# Mutational review of a minibinder against a betaproteobacterial histidine kinase

The target was a histidine kinase, or possibly one domain of it, from unclassified Betaproteobacteria.

Target sequence: MRIGEFCTRYVVQCERTATALEVAQLMRTSHVGDVIVIDQPNGKKLAAGIVTDRDLVVKVLAREVDPTAVTAADIMSGELITAGEANDAYETAELMRFRGVRRLPVVDEDGGLVGIVTLDDLLKVMGDELTILGRVMSRERFQEQRAIR

Starting binder sequence: NRRKRRLERRLEELAEELRKLLERARRRNRDHDDDDDDAGYYLSSSQIEEIIEIIEQAIELVKKGMLSERQIKFLLPLFSIAYDMLNNRHFQ

Modelled complex:
């Protein structure tokens, strides 16, 4: 179960130079709480950072900063936590828990943005496995009933 | 396997606590607009129902010894994340 196989390929993204206001507007129109900041030094989109709605509240609104005067690069987190597209789903769930995040940008070997993986993606994968096991349990009970007869 | 039994108990305990929190959230959402899942602080009604279903399946399977150690190790962090979200812990 490699996350590149089931991650969400559509990613809401912005350039480093997007203003905090533009990022907030993008969050509103796209119905997301996170925006991935990208670099495109040679036309390939590289994951450079992430801006969250909490960043906007804490770093812009609460500090009374003009949201047209600061950029995504100014307010994004200094450490970008990513998952590789070849990473195992189980390792990715543990990374989410350890780092306290519920979504991760998914990148290729070169840091190219592939998609985003969320808690919901991982829950769906596991839910499918539990459904299969539930069918095994139902067959086991049926066999037990026949043996008791 | 002593390690697997310990993991089974941890999963069952966490799943029961998470179910209690989700039942409260389910009742709260019955009286509110279900479209408000973009705030980052609430689980949508559909998310709550999905997680409850997974929890109930996991509890049944763990009590019958049908979960592998690998599956338990996968479920533990996922349920922990959901639990922390419902307790308003800091998540990104």
């Amino acid at each position: 179960m490699r996350i590149g196989e089931f991650c969400t390929r559509y990613v809401v993204q912005c350039e480093r130079t997007a203003t905090a206001l533009e990022v907030a507007q993008l969050m509103r129109t796209s119905h997301v709480g996170d925006v991935i900041v990208i670099d495109q030094p040679n036309g390939k989109k590289l994951a450079a950072g992430i801006v969250t709605d909490r960043d906007l509240v804490v770093k812009v609104l609460a500090r009374e900063v003009d949201p047209t005067a600061v950029t995504a690069a100014d307010i994004m987190s200094g450490e970008l936590i990513t998952a590789g597209e070849a990473n195992d789903a189980y390792e990715t769930a543990e990374l989410m828990r350890f780092r306290g995040v519920r979504r991760l940008p998914v990148v290729d070997e070169d840091g190219g943005l592939v998609g985003i993986v969320t808690l919901d993606d991982l829950l769906k994968v596991m839910g499918d496995e539990l459904t299969i096991l539930g069918r095994v349990m139902s067959r086991e009970r049926f066999q037990e009933q026949r043996a008791i007869r | 396997n002593r390690r697997k039994r310990r993991l089974e108990r941890r999963l069952e305990e966490l799943a029961e606590e998470l179910r209690k929190l989700l039942e409260r959230a389910r009742r709260r959402n019955r009286d509110h607009d279900d479209d408000d899942d973009d705030a980052g602080y609430y689980l949508s009604s559909s998310q709550i129902e999905e997680i409850i279903e997974i929890i109930e399946q996991a509890i049944e399977l763990v009590k019958k010894g049908m979960l592998s150690e690998r599956q338990i190790k996968f479920l533990l962090p996922l349920f922990s994340i959901a639990y922390d979200m419902l307790n308003n812990r800091h998540f990104q």

Every structure and binding outcome described here was computed, not measured.

## Q47E + K64A

The modeled complex suggested that Q47E + K64A tightened binding relative to the starting design. On binder helix 2, Q47 had hydrogen-bonded to target D120, whereas E47 formed a salt bridge with target R102. Farther along the helix, K64 had rested against target M137 with its positive charge near target R141. Alanine gave up most of that packing but removed the like-charge pairing.

Either electrostatic change could have helped, even though binder E50 now sat near the similarly charged target D120. This mutant became the baseline.

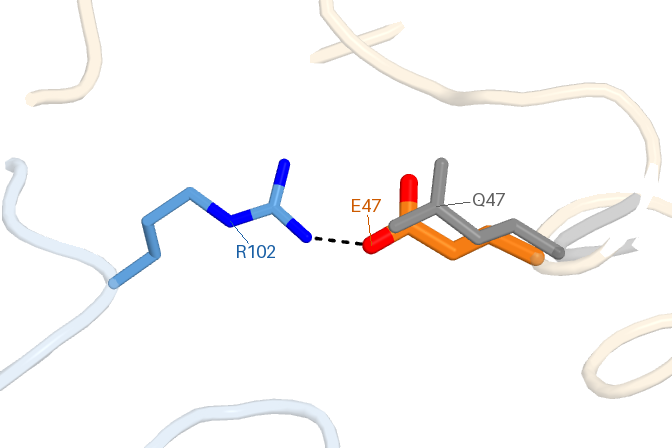
Q47E beside target R102, with the old binder laid onto the new pose, the old side chain in gray, the new one in orange and target residues in blue. Each close-up shows one of several predicted models, with close polar atoms joined by dashes; the text goes by what most predictions agree on, which may be fewer bonds.

## Q57N + K73G

For Q57N + K73G, predicted affinity was far lower than the baseline's. Q57 on helix 2 had lain against target L130 and hydrogen-bonded to target T131, but the shorter asparagine only grazed T131. K73 on helix 3 had made little contact with target Y90, and glycine kept none. The salt bridge from binder E60 to target R141 also disappeared. Lost reach at 57 and a helix destabilized by glycine were both plausible causes.

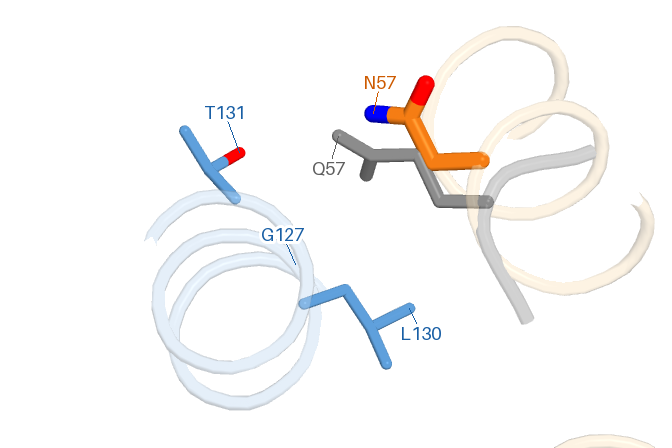
Q57N with target G127, L130 and T131.

## I54F + D84S

The I54F + D84S mutations were predicted to reduce affinity sharply, and the complex could not be modeled reliably. I54 on helix 2 had fitted against target L123 and G127, where a phenyl ring may have been too bulky. D84 on helix 3 had formed a salt bridge with target R97, which serine could not reproduce. Neither explanation was tested separately.

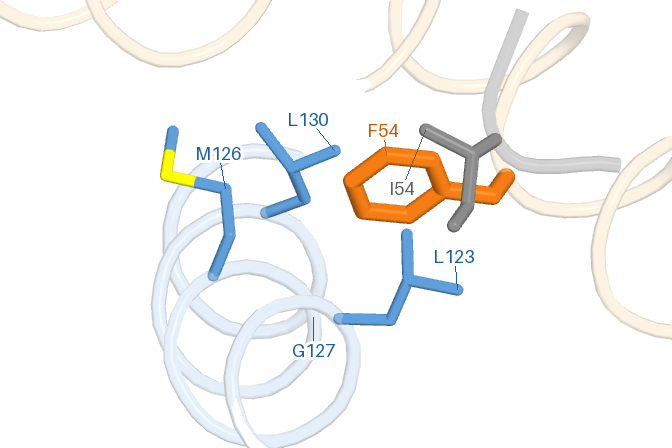
I54F with target L123, M126, G127 and L130.

## Q57E + L61T

Modeling suggested that Q57E + L61T greatly loosened binding, leaving no trustworthy placement of the binder. On helix 2, L61 had covered the hydrophobic target residues L130, L133 and M137, a job poorly suited to a small, polar threonine. Glutamate kept the length of Q57 but put a charge beside target L130 and could no longer donate a hydrogen bond to T131. Both mutations probably made this nonpolar stretch harder to bury.

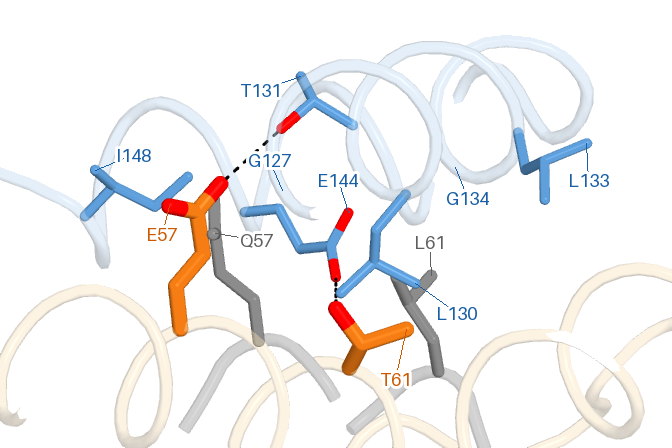
Q57E and L61T with nearby target residues, including L130, T131 and L133.

## K73F + M85E

Mutant K73F + M85E had a much lower predicted affinity than the baseline, with no dependable bound structure. Both positions lay on helix 3, where K73 had only brushed target Y90 and M85 had leaned against target R102. A glutamate near arginine might look attractive, but it sacrificed methionine's nonpolar surface close to target L119. The effect of the new ring at 73 could not be disentangled from this.

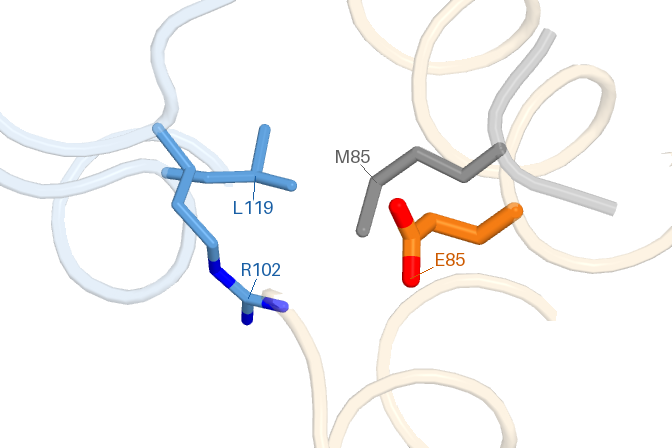
M85E with target R102 and L119, the mutant laid onto the earlier design's pose.

## F74M + P77Y

The F74M + P77Y pair enhanced predicted affinity. On helix 3, F74 had contacted target A89, L122 and M126. The more flexible methionine kept A89 and M126 and exchanged L122 for Y90. P77 had sat against target Y90, A93 and E94. Tyrosine retained the latter two, extended to R97 and F98, and hydrogen-bonded to E94.

Replacing a proline may also have steadied the helix by restoring a backbone hydrogen-bond donor. The gain, which could not be assigned to either mutation alone, came despite loss of the salt bridge between binder E47 and target R102. This mutant became the baseline.

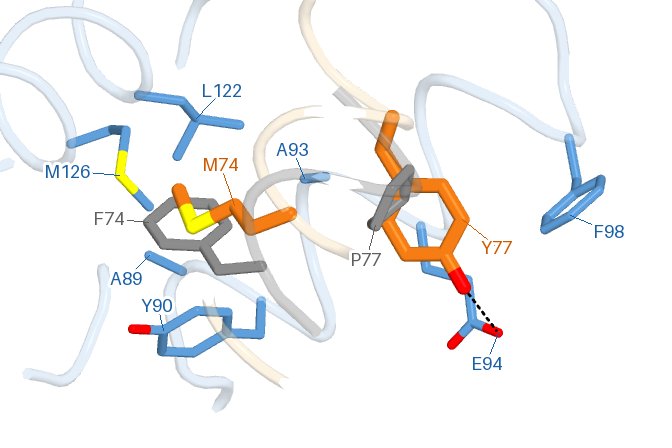
F74M and P77Y with target A89, Y90, A93, E94, F98, L122 and M126.

## L43V + R70A

The modeled complex indicated that L43V + R70A weakened binding. Binder loop position 43 made no persistent target contact as either leucine or valine. R70 on helix 3, however, had formed a salt bridge with target D88 and lain against target Y90, whereas alanine kept only a faint contact with Y90. Losing the long, charged side chain was the likelier cause.

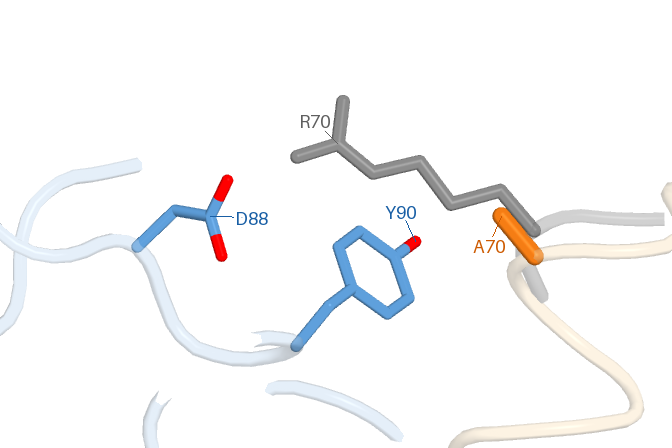
R70A with target D88 and Y90.

## L75I + H90R

Predicted affinity for L75I + H90R was far below the baseline's, and the binding mode became uncertain. L75 on helix 3 had nestled against target M126 and L130, while binder H90, in the C-terminal loop, had no lasting target contact. Isoleucine is just as hydrophobic as leucine but branches closer to the backbone, so a poor fit at 75 was a reasonable suspicion.

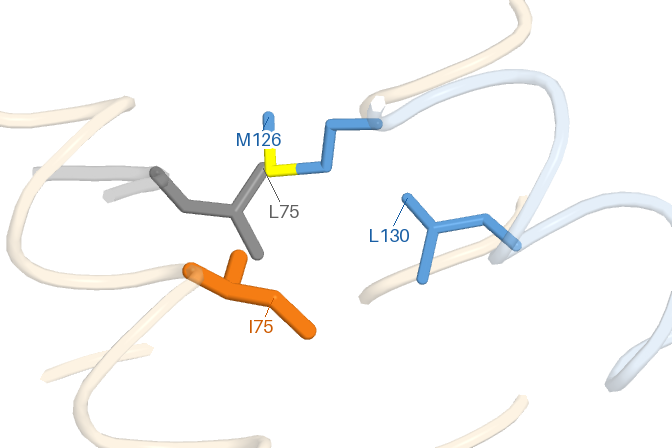
L75I with target M126 and L130.

## R30K + Y77V

The R30K + Y77V mutations were predicted to enhance affinity. Position 30 on binder helix 1 stayed clear of the target with either residue. Valine at 77 gave up tyrosine's hydrogen bond to target E94 and its reach to R97 and F98, settling against Y90, A93 and E94. Binder E47 regained its salt bridge with target R102, R70 switched from target D88 to E129, and M74 picked up target A93.

A compact side chain may have let the helix seat better, although R30K could have contributed indirectly. Tyrosine's hydrogen bond was apparently dispensable. This mutant became the baseline.

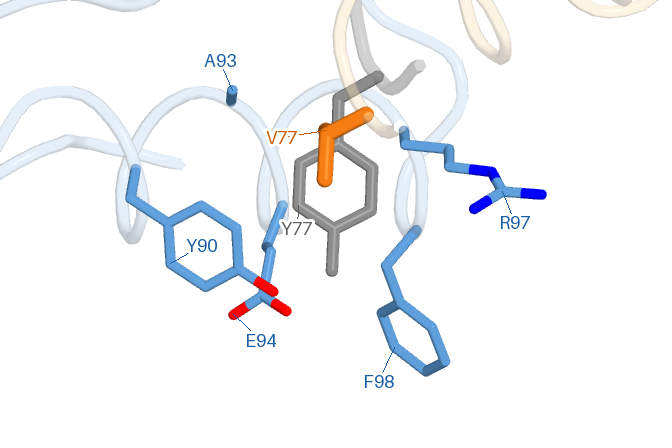
Y77V with target Y90, A93, E94, R97 and F98.

## H90R + F91Y

Modeling suggested that H90R + F91Y left binding essentially unchanged. In the binder's C-terminal loop, arginine skimmed target G100 much as histidine had, and tyrosine preserved the contacts of F91 with target R97, G100 and V101. Tolerance of H90R here pointed toward L75I as the cause of the earlier loss, though the baseline had since changed. The baseline was retained.

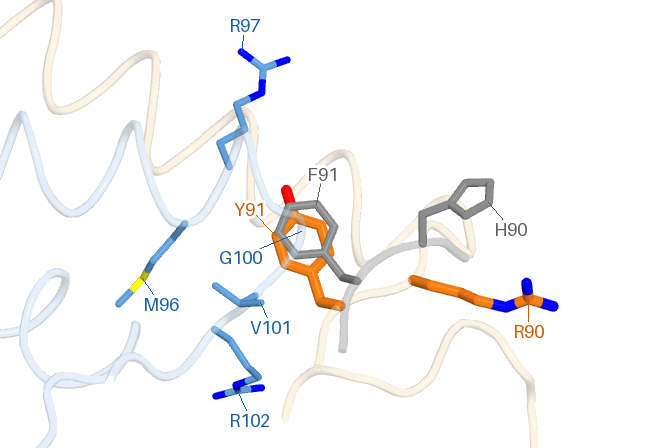
H90R and F91Y with target M96, R97, G100, V101 and R102.

## A58W + F91V

Mutant A58W + F91V showed far lower predicted affinity and yielded no credible complex. A58 on helix 2 had lain at the edge of contact with target L130, possibly leaving too little room for tryptophan. Valine at 91 removed the ring that had spanned target R97, G100 and V101. Crowding at one site, lost coverage at the other, or both could have been responsible.

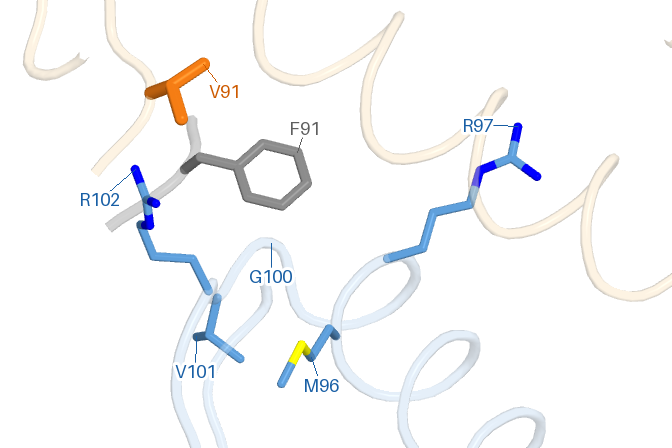
F91V with target M96, R97, G100, V101 and R102, the mutant laid onto the earlier design's pose.

## A58M + L67T

The A58M + L67T pair greatly reduced predicted affinity, again without a reliable bound structure. Binder A58 had only a marginal contact with target L130, as did L67, in the loop before helix 3, with target L130 and L133. These slight contacts did not explain so large a loss. Both residues may have supported the binder's own fold, and a second loss with a larger residue at 58 hinted at limited space there.

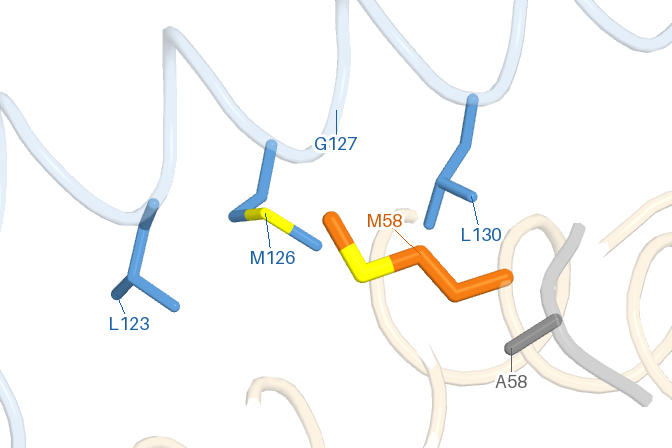
A58M with target L123, M126, G127 and L130.

## Y42G + E50K

The modeled complex suggested that Y42G + E50K did not appreciably change binding. On helix 2, E50 had sat near the like charge of target D120, whereas lysine formed a salt bridge with it and contacted target L123. Meanwhile, glycine at binder loop position 42 lost the backbone hydrogen bond that Y42 had made to target R102. The effects might have canceled, or both might have been small. The baseline stood.

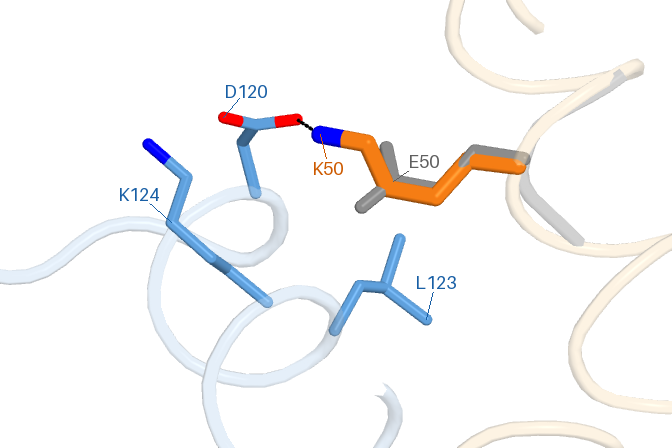
E50K with target D120, L123 and K124.

## E50K + F91Y

For E50K + F91Y, predicted affinity was similar to the baseline's. K50 again engaged target D120 and L123, Y91 kept phenylalanine's contacts, and binder R70 shifted from target E129 back to D88. With Y42 intact and F91Y already seen to be tolerated, the new salt bridge at 50 appeared to add little, perhaps because pairing the charges only repaid the cost of displacing water. Neither mutation was kept.

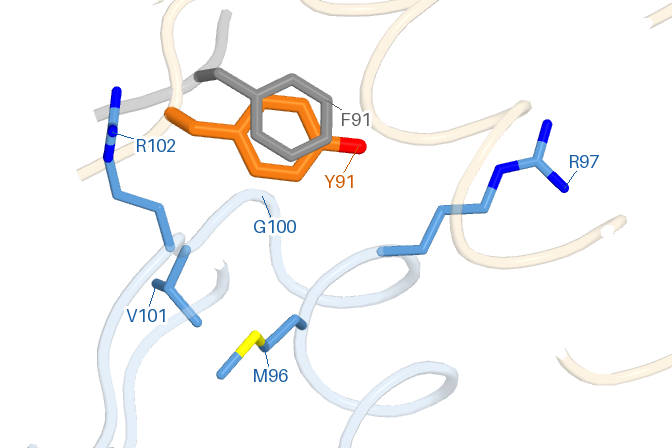
F91Y with target M96, R97, G100, V101 and R102.

## L61K + F91L

The L61K + F91L mutations reduced predicted affinity. Lysine at 61 still reached target L130 but lost leucine's contacts with L133 and M137. Leucine at 91 lost the ring's contacts with target R97 and V101 and only brushed G100. A new hydrogen bond from binder Q57 to the backbone of target T131 did not compensate. Both changes fitted earlier hints that 61 preferred a hydrophobic residue and 91 an aromatic one.

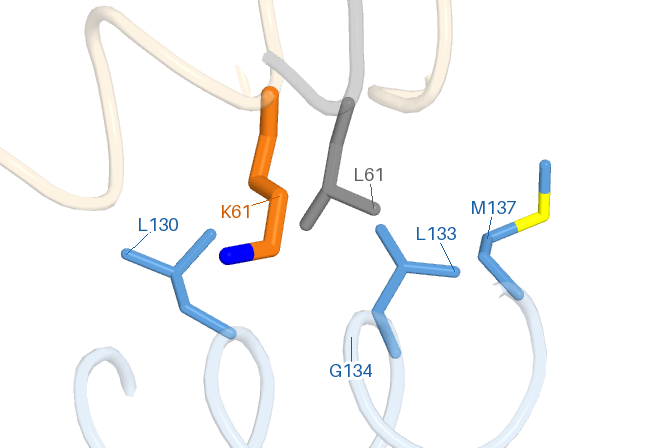
L61K with target L130, L133, G134 and M137.

## Y42F + V77L

Modeling indicated that Y42F + V77L left binding about the same. F42 lost the backbone hydrogen bond to target R102. Leucine at 77 kept valine's contacts and added target R97, while binder K73 lost target Y90 and M74 lost target A93. The larger residue seemed to redistribute the packing without improving it, and the baseline was retained.

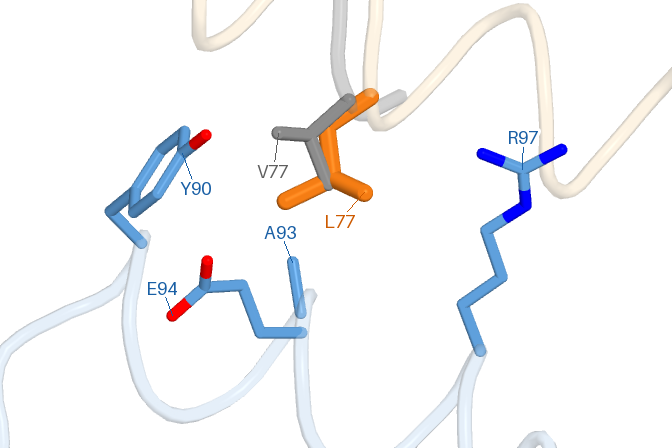
V77L with target Y90, A93, E94 and R97.

## The resulting design

The best design carried R30K + Q47E + K64A + F74M + P77V. It was predicted to bind far better than the starting design, with a confidently modeled interface.

Final binder sequence: NRRKRRLERRLEELAEELRKLLERARRRNKDHDDDDDDAGYYLSSSEIEEIIEIIEQAIELVKAGMLSERQIKMLLVLFSIAYDMLNNRHFQ

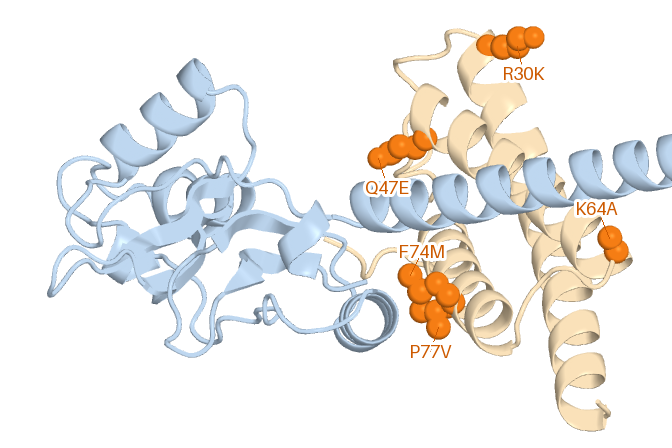
The final complex, with the target in pale blue, the binder in pale orange and side chains that differ from the start as orange spheres.

## What the predictions favored against this target

Because mutations came in pairs, these preferences remained inferences. The predictions favored close hydrophobic packing from two binder helices. On helix 2, I51 and I54 covered target L123, Q57 reached L130 and T131, and L61 covered L130, L133 and M137. On helix 3, M74, L75, L78 and I81 covered the surface running from target A89 and A93 to L119, L122, M126 and L130. Binder position 77 suited valine or leucine, and 91 an aromatic ring against target R97, G100 and V101.

Around this core, the favored design paired binder E47 with target R102, D84 with R97, and R70 with E129 (D88 in some mutants), and had no positive charge at 64. An extra salt bridge from position 50 brought no clear predicted benefit.

The changes to avoid, on these predictions, were added bulk at binder 54 or 58, a shorter or charged residue at 57, polar residues at 61 or 67, glycine or phenylalanine at 73, isoleucine at 75, an acid at 85, and loss of R70, D84 or the ring at 91.